# Side-chain swaps in a nanobody against HPr

The target is HPr from Mycoplasmatota, the small phosphocarrier protein of the bacterial sugar phosphotransferase system. The site is a largely helical face with a hydrophobic center and polar edges. All structures and binding outcomes here are computed, not measured.

Target sequence: MKQHRFVISSKEGLHARPAAKLSQLASTYQDRIDIIYEDCQMTLKSIIGVMSLGIPEGAEFYIQVEGRNEDEMISRVQNLLLEEGLIE

Starting nanobody, numbered sequentially rather than by an antibody scheme: QVQLQESGGGLVQPGGSLTLSCAASGYTLKDHAVGWFRQAPGKENEGVAAIIDGVGFTTYADSVKGRFTISRDNAKDTVYLRMNSLKPEDTAIYYCASVDLSRPGLRRKIYWGQGTQVTVSS

Here is the predicted structure of the unmutated complex.
Amino acid sequence: MKQHRFVISSKEGLHARPAAKLSQLASTYQDRIDIIYEDCQMTLKSIIGVMSLGIPEGAEFYIQVEGRNEDEMISRVQNLLLEEGLIE
Amino acid sequence: QVQLQESGGGLVQPGGSLTLSCAASGYTLKDHAVGWFRQAPGKENEGVAAIIDGVGFTTYADSVKGRFTISRDNAKDTVYLRMNSLKPEDTAIYYCASVDLSRPGLRRKIYWGQGTQVTVSS
């Protein structure tokens, strides 16, 4: 199991378009991958769930991966978040 | 009162097709993200497909790519899941869910339907 902390720098927060790309990436992973925000933990594979969190600018969240190739998956998530301008 | 109602489930042979419908009442699906989920016996709830209004963006689980198509008809406040080339592994209760995206940056409630059974068996 690997868990990695991220902080949103985008003024729009974790908004619809990048959230969809993130959940799409998560859906390629065969094992468990979750998003953790405040007291809520849910699968990253669900865009509906991710959008329900309403994660705003400046907020921290975690991605937790439990399965095969955990480090690679965390790196893919980090690269996507950088490419979409959600983190620095 | 806000409600989602699924329909279109049933029994179908492997290789067959079904189209599921998710109709909203008491509100409009404009500016909502709408998704289909499924839960098979002994398994966790799995996201199958989703569509985001305003941008027409769709996403699919790898297990259904190329076989399932999600679409929406905003005039009818209805979202469809067209399921082709069905396999026994697709057997599950299918649920629709929606999230209102019209208010950015706020924690949002997920509205769930009651579910419709899809059984793929010889």
């Amino acid at each position: 199991m690997k868990q990695h902390r991220f902080v949103i720098s985008s003024k729009e927060g974790l908004h619809a378009r990048p959230a969809a790309k993130l959940s799409q990436l998560a859906s390629t992973y065969q094992d468990r991958i979750d998003i953790i925000y405040e007291d809520c933990q849910m699968t990253l594979k669900s865009i509906i769930g991710v959008m329900s969190l309403g994660i705003p600018e400046g907020a921290e969240f975690y991605i937790q991966v439990e399965g095969r190739n955990e480090d690679e998956m965390i790196s893919r998530v980090q690269n996507l978040l950088l490419e979409e301008g959600l983190i620095e | 009162q806000v409600q989602l109602q699924e329909s279109g489930g049933g029994l179908v042979q492997p290789g067959g097709s079904l189209t599921l419908s998710c109709a909203a009442s008491g509100y409009t699906l404009k500016d909502h993200a709408v998704g289909w989920f499924r839960q098979a016996p002994g398994k966790e709830n799995e996201g199958v497909a989703a569509i985001i209004d305003g941008v027409g963006f769709t996403t699919y689980a790898d297990s259904v790519k190329g076989r399932f198509t999600i679409s929406r008809d905003n005039a009818k406040d209805t979202v469809y899941l067209r399921m082709n080339s069905l396999k026994p592994e697709d057997t599950a209760i299918y649920y629709c869910a929606s999230v209102d995206l019209s208010r950015p940056g706020l924690r949002r409630k997920i509205y769930w339907g009651q579910g419709t059974q899809v059984t793929v068996s010889s």

At the start, the binder's framework F37 and CDR2 residues I52 and F57 rest on target S46, I47, I48 and A20. In CDR3, V99, L101 and I110 cover target I48, M51 and S52, while R107 and R108 add polar contacts. Each candidate carries swaps in the binder and is compared with the parent, the best design so far.

## F57D and L106I

Predicted binding after F57D and L106I is on par with the parent's. D57 gives up the ring's packing on target A20 and only grazes R17, while I106 brushes target S52, L53 and G54. Binder I52 picks up target A20 and M51, which may compensate. Neither swap is kept.

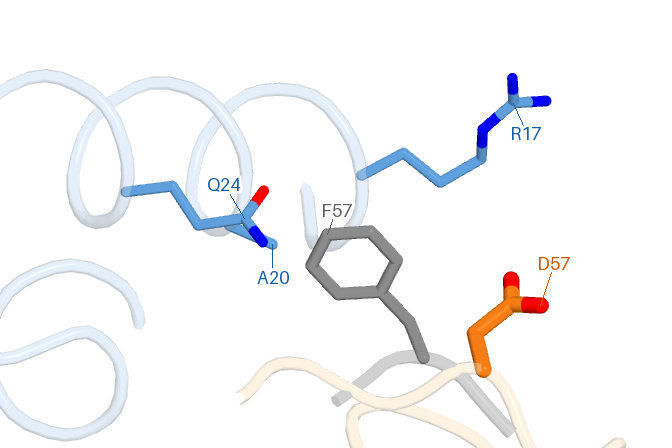
F57D near target R17, A20 and Q24, with the old side chain gray, the new one orange and target residues blue. Dashes in these pictures mark polar contacts in a single prediction; the text follows the consensus of the predictions, so the two can differ.

## R107K

In silico, the R107K variant's affinity matches the parent's. Lysine still lies against target L53 but loses the salt bridge to E38. That bridge appears dispensable here, at least while the side chain stays long and positive. The parent stands.

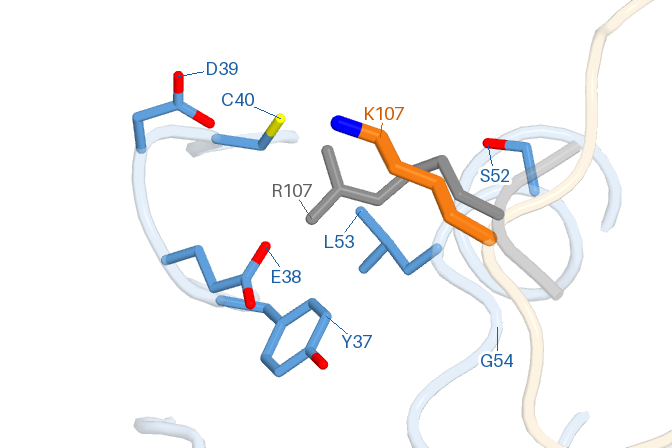
R107K with target E38, D39 and L53.

## L106Y

The L106Y variant is predicted to bind about as tightly as the parent. Like leucine, tyrosine only skims target G54, so the ring finds no new surface. It is not adopted.

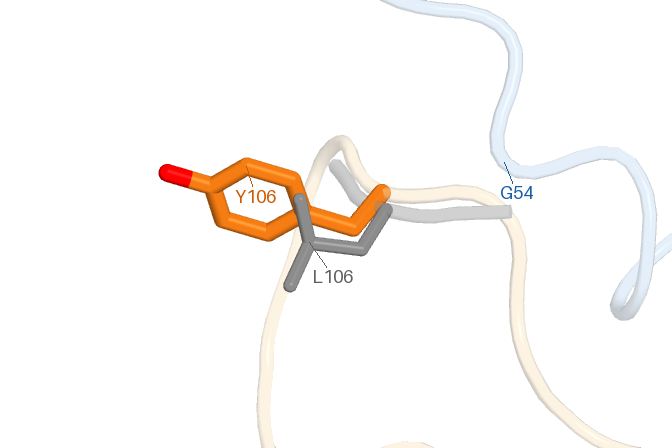
L106Y beside target G54.

## F57E and I110G

Together, F57E and I110G make the modelled interaction weaker, and no reliable pose emerges. Glycine removes the side chain covering target I48 and S52, while glutamate replaces the ring on A20. Either could contribute, though the earlier tolerance of D57 casts more suspicion on I110G. Both are dropped.

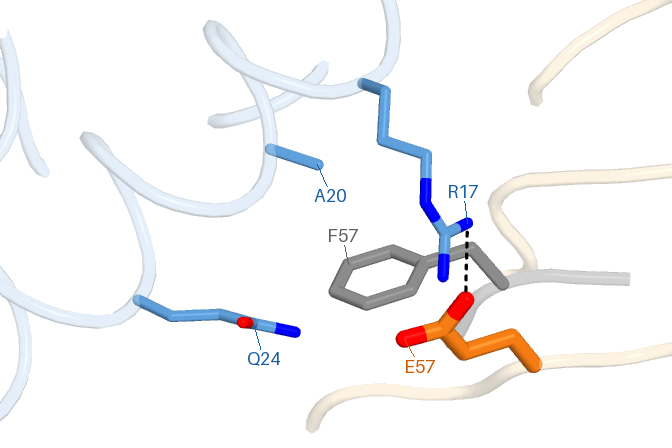
F57E with target R17, A20 and Q24.

## G105N

Computed binding after G105N is level with the parent's. Glycine hardly reaches target G54, whereas asparagine rests on P56. This peripheral contact seems to add little, and the parent stays.

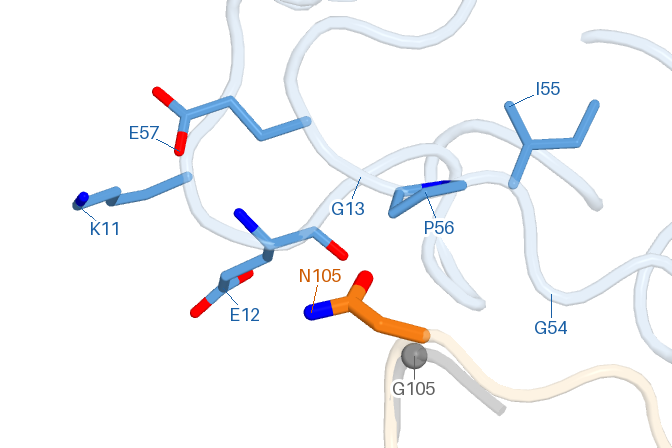
G105N near target G54 and P56.

## G105R and R108K

With G105R and R108K, predicted affinity is about unchanged. R105 also reaches target P56. K108 loses arginine's hydrogen bond to the target M51 backbone but retains its packing and main-chain hydrogen bond with S52, which may be what matters more. The pair is set aside.

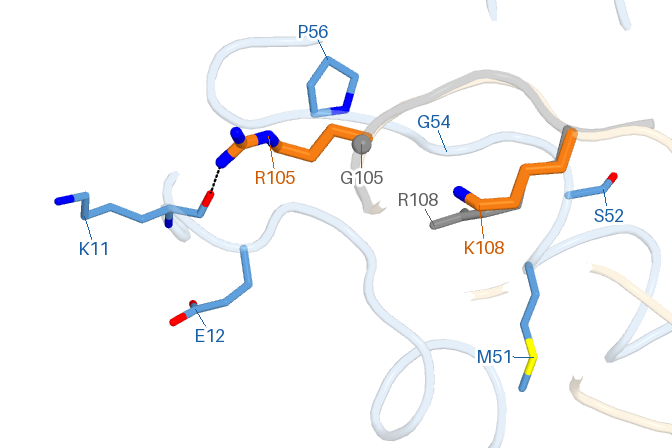
R108K and G105R with target M51, S52 and P56.

## R108D

The R108D variant is expected to bind far less tightly than the parent, and its placement is uncertain. Arginine lay along target S52 and donated a hydrogen bond to the M51 backbone. Short, negative aspartate probably suits the backbone carbonyls there poorly, whereas lysine preserved reach and charge. The swap is rejected.

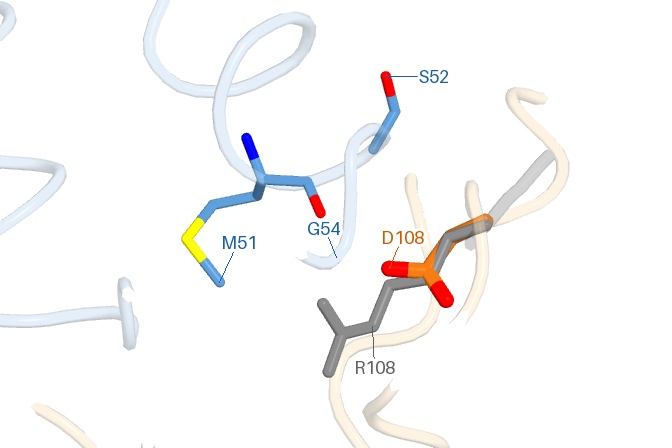
R108D overlaid on the parent's pose, with target M51, S52 and G54.

## L106R and R108K

Relative to the parent, L106R and R108K make the predicted interaction stronger. Where leucine scarcely met target G54, R106 packs on Y37 and P56, hydrogen-bonds to Y37 and forms a salt bridge with E38. K108 again holds target S52 without the M51 bond. Binder R107 gains packing on target Y37 and main-chain hydrogen bonds with S52 and L53.

A positive charge suits this acidic edge, making L106R the likelier source of the gain, though it is not tested alone. This candidate becomes the parent.

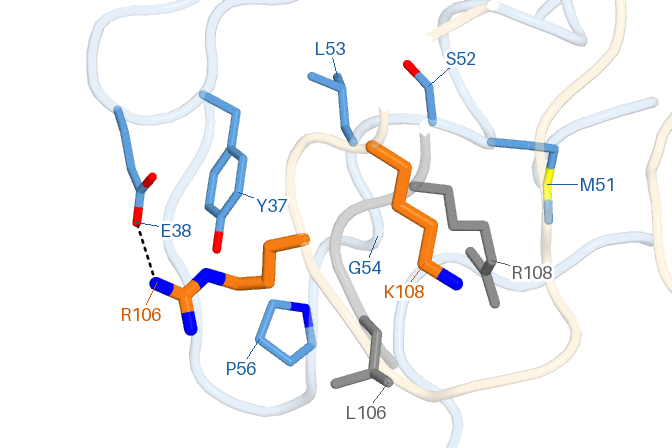
L106R and R108K with target Y37, E38, S52 and P56.

## G35K and R107L

Predicted binding after G35K and R107L is far worse than the parent's, with no dependable pose. G35, in CDR1, sits just within reach of target I48, so lysine may crowd that hydrophobic spot. Leucine cannot reproduce R107's salt bridges, now to both target E38 and D39. The two effects cannot be separated, and the parent stays.

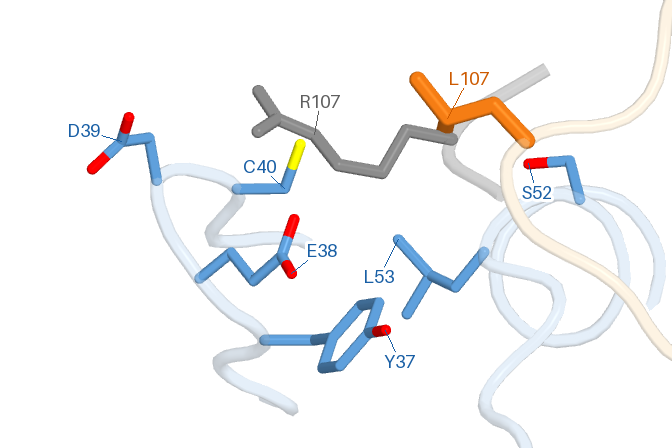
R107L with target Y37, E38 and D39.

## F57E and V99S

In silico, affinity falls sharply with F57E and V99S, and the pose is unresolved. In this parent, F57 leans on target R17 and V99 covers I48 and S52. A small, polar serine plausibly leaves that central patch poorly covered, although the lost ring may also count. Neither is retained.

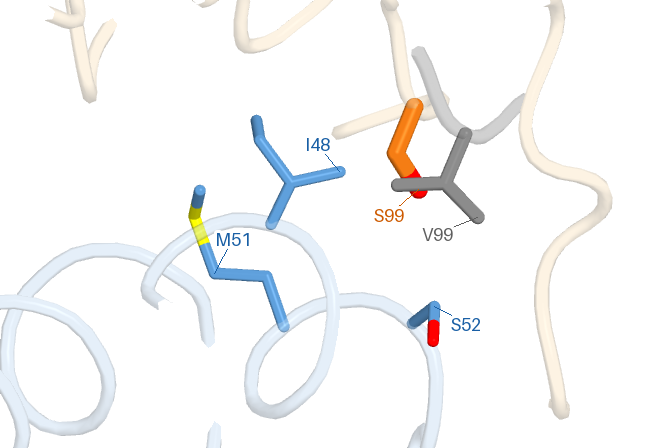
V99S with target I48, M51 and S52.

## F57E and R106Y

The variant with F57E and R106Y is predicted to bind less tightly than the parent. E57 trades packing on target R17 for a salt bridge to it. Y106 packs on target Y37 and E38 and hydrogen-bonds to E38, but loses arginine's salt bridge, Y37 hydrogen bond and P56 contact. Binder R107 also leaves target Y37. The new polar contacts apparently do not repay the losses, so the parent stands.

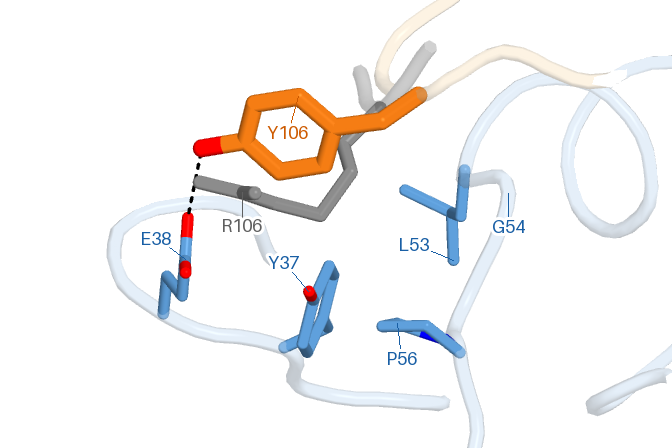
R106Y with target Y37, E38 and P56.

## S98L and G105F

Together, S98L and G105F weaken the computed interaction. CDR3's S98 grazed target I48, but leucine makes no lasting contact. F105 reaches target E12 and P56, beyond glycine's light touch on L53 and G54. Binder R107 gains target L53, but F57 leaves target R17, and R106 loses its Y37 packing and E38 salt bridge. The added bulk may displace the loop, and both swaps are discarded.

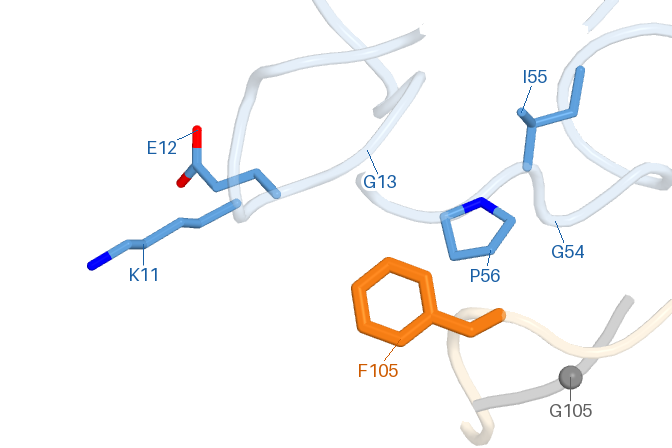
G105F with target E12, G54 and P56.

## V55I

Predicted binding after V55I is far better than the parent's. Valine at this CDR2 position has no consistent contact, whereas isoleucine, one carbon larger, packs on target A16 and R17. Binder F57 shifts from target R17 onto Q24 and I47, while R106 loses its packing on target Y37. The extra reach appears to seat CDR2 more fully against the helices. This is the new parent.

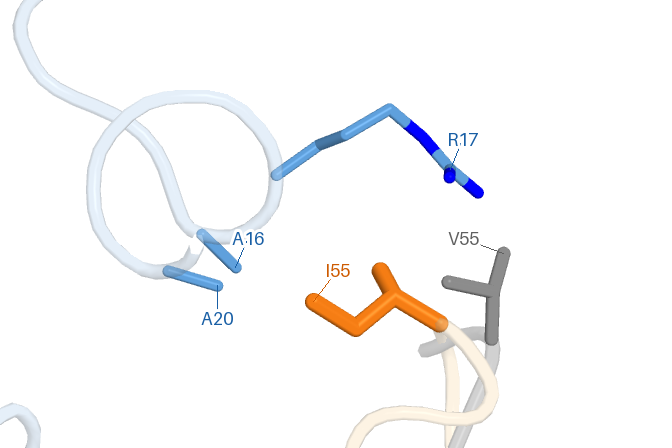
V55I with target A16, R17 and A20, the old binder overlaid on the new pose.

## T59A

In silico, the T59A variant's affinity is on par with the parent's. This CDR2 threonine only brushes target I47, and alanine loses even that, suggesting a marginal position. T59 stays.

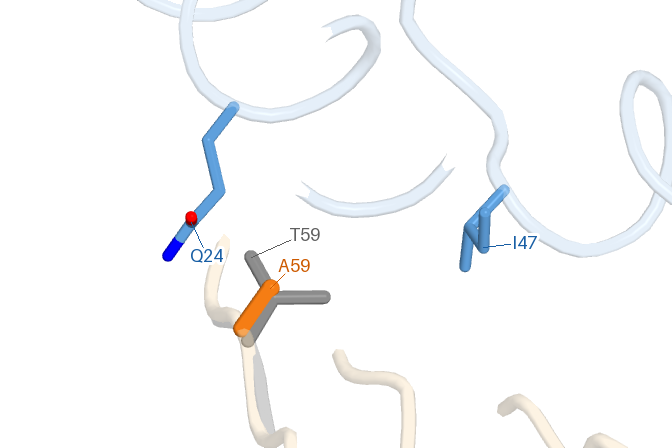
T59A near target Q24 and I47.

## G54S and L101V

The variant with G54S and L101V is predicted to bind more tightly than the parent. Binder position 54, in CDR2, makes no stable contact before or after. V101 keeps target M51 and adds A16, while binder V99, P104 and R107 gain target M51, E12 and L53, respectively.

R106 loses its bonds to target Y37 and E38, and R107 its Y37 packing. The compact valine may let CDR3 settle closer and outweigh those losses, but an indirect effect of serine is possible. Both swaps carry forward.

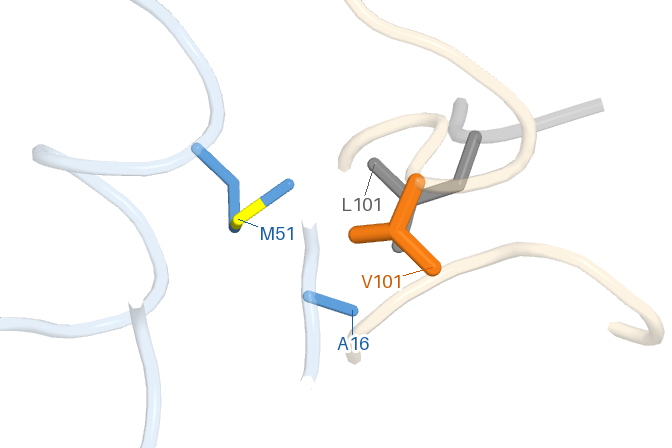
L101V with target A16 and M51.

## I52Q and R107E

Relative to the parent, I52Q and R107E make the modelled interaction far weaker, leaving no trustworthy pose. Glutamine puts a polar group where isoleucine packed on target I47. Glutamate replaces an arginine that rested on target L53 and paired with E38 and D39, which would likely repel it. Either could be responsible, and neither is kept.

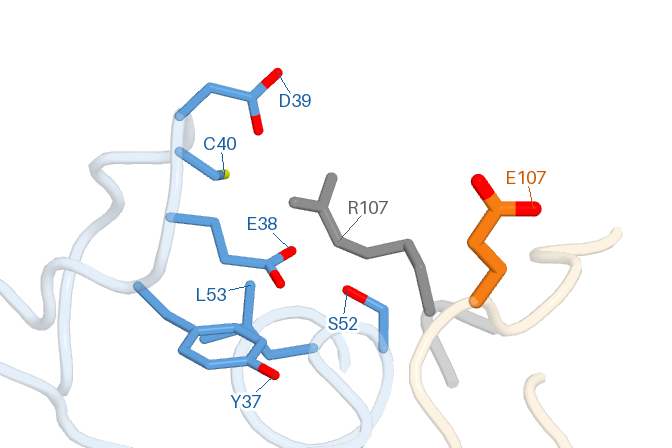
R107E overlaid on the parent's pose, with target E38, D39 and L53.

## What the predictions favor

The best design carries G54S, V55I, L101V, L106R and R108K. Its predicted binding is far better than the starting nanobody's, and its interface is modelled with confidence.

Final sequence: QVQLQESGGGLVQPGGSLTLSCAASGYTLKDHAVGWFRQAPGKENEGVAAIIDSIGFTTYADSVKGRFTISRDNAKDTVYLRMNSLKPEDTAIYYCASVDVSRPGRRKKIYWGQGTQVTVSS

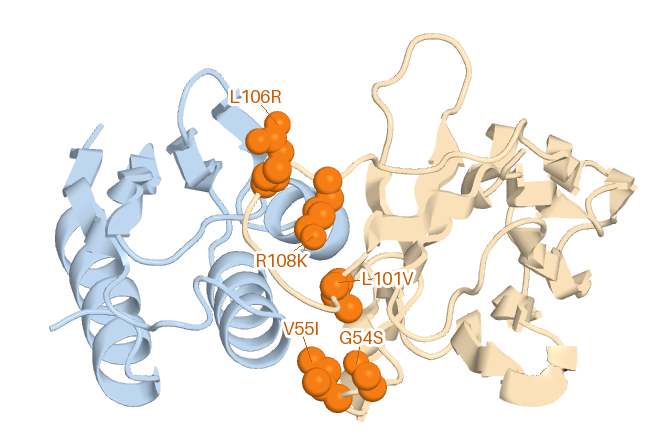
The final complex, with the target pale blue, the binder pale orange and side chains changed from the start as orange spheres.

The predictions favor close hydrophobic cover of the target's helices. Binder F37, I52, V99, V101 and I110 cover target I47, I48, M51 and S52, with F57 spanning A20, Q24 and I47. Isoleucine at binder position 55, reaching target A16 and R17, gives the clearest single gain.

Toward the edge, they favor long, positive side chains at binder 107, facing target E38 and D39, and at 108, along target S52. Main-chain hydrogen bonds from binder K108 and G105 to target S52 and G54 help hold CDR3. R106 arrives with an improvement, but its side-chain bonds do not persist.

Avoid aspartate at binder 108. On evidence from paired swaps only, also avoid polar or very small replacements at 52, 99 and 110, glutamate at 57, leucine or glutamate at 107, and added bulk at 35 or 98. Larger side chains at binder 105 reach more of the target without any predicted gain.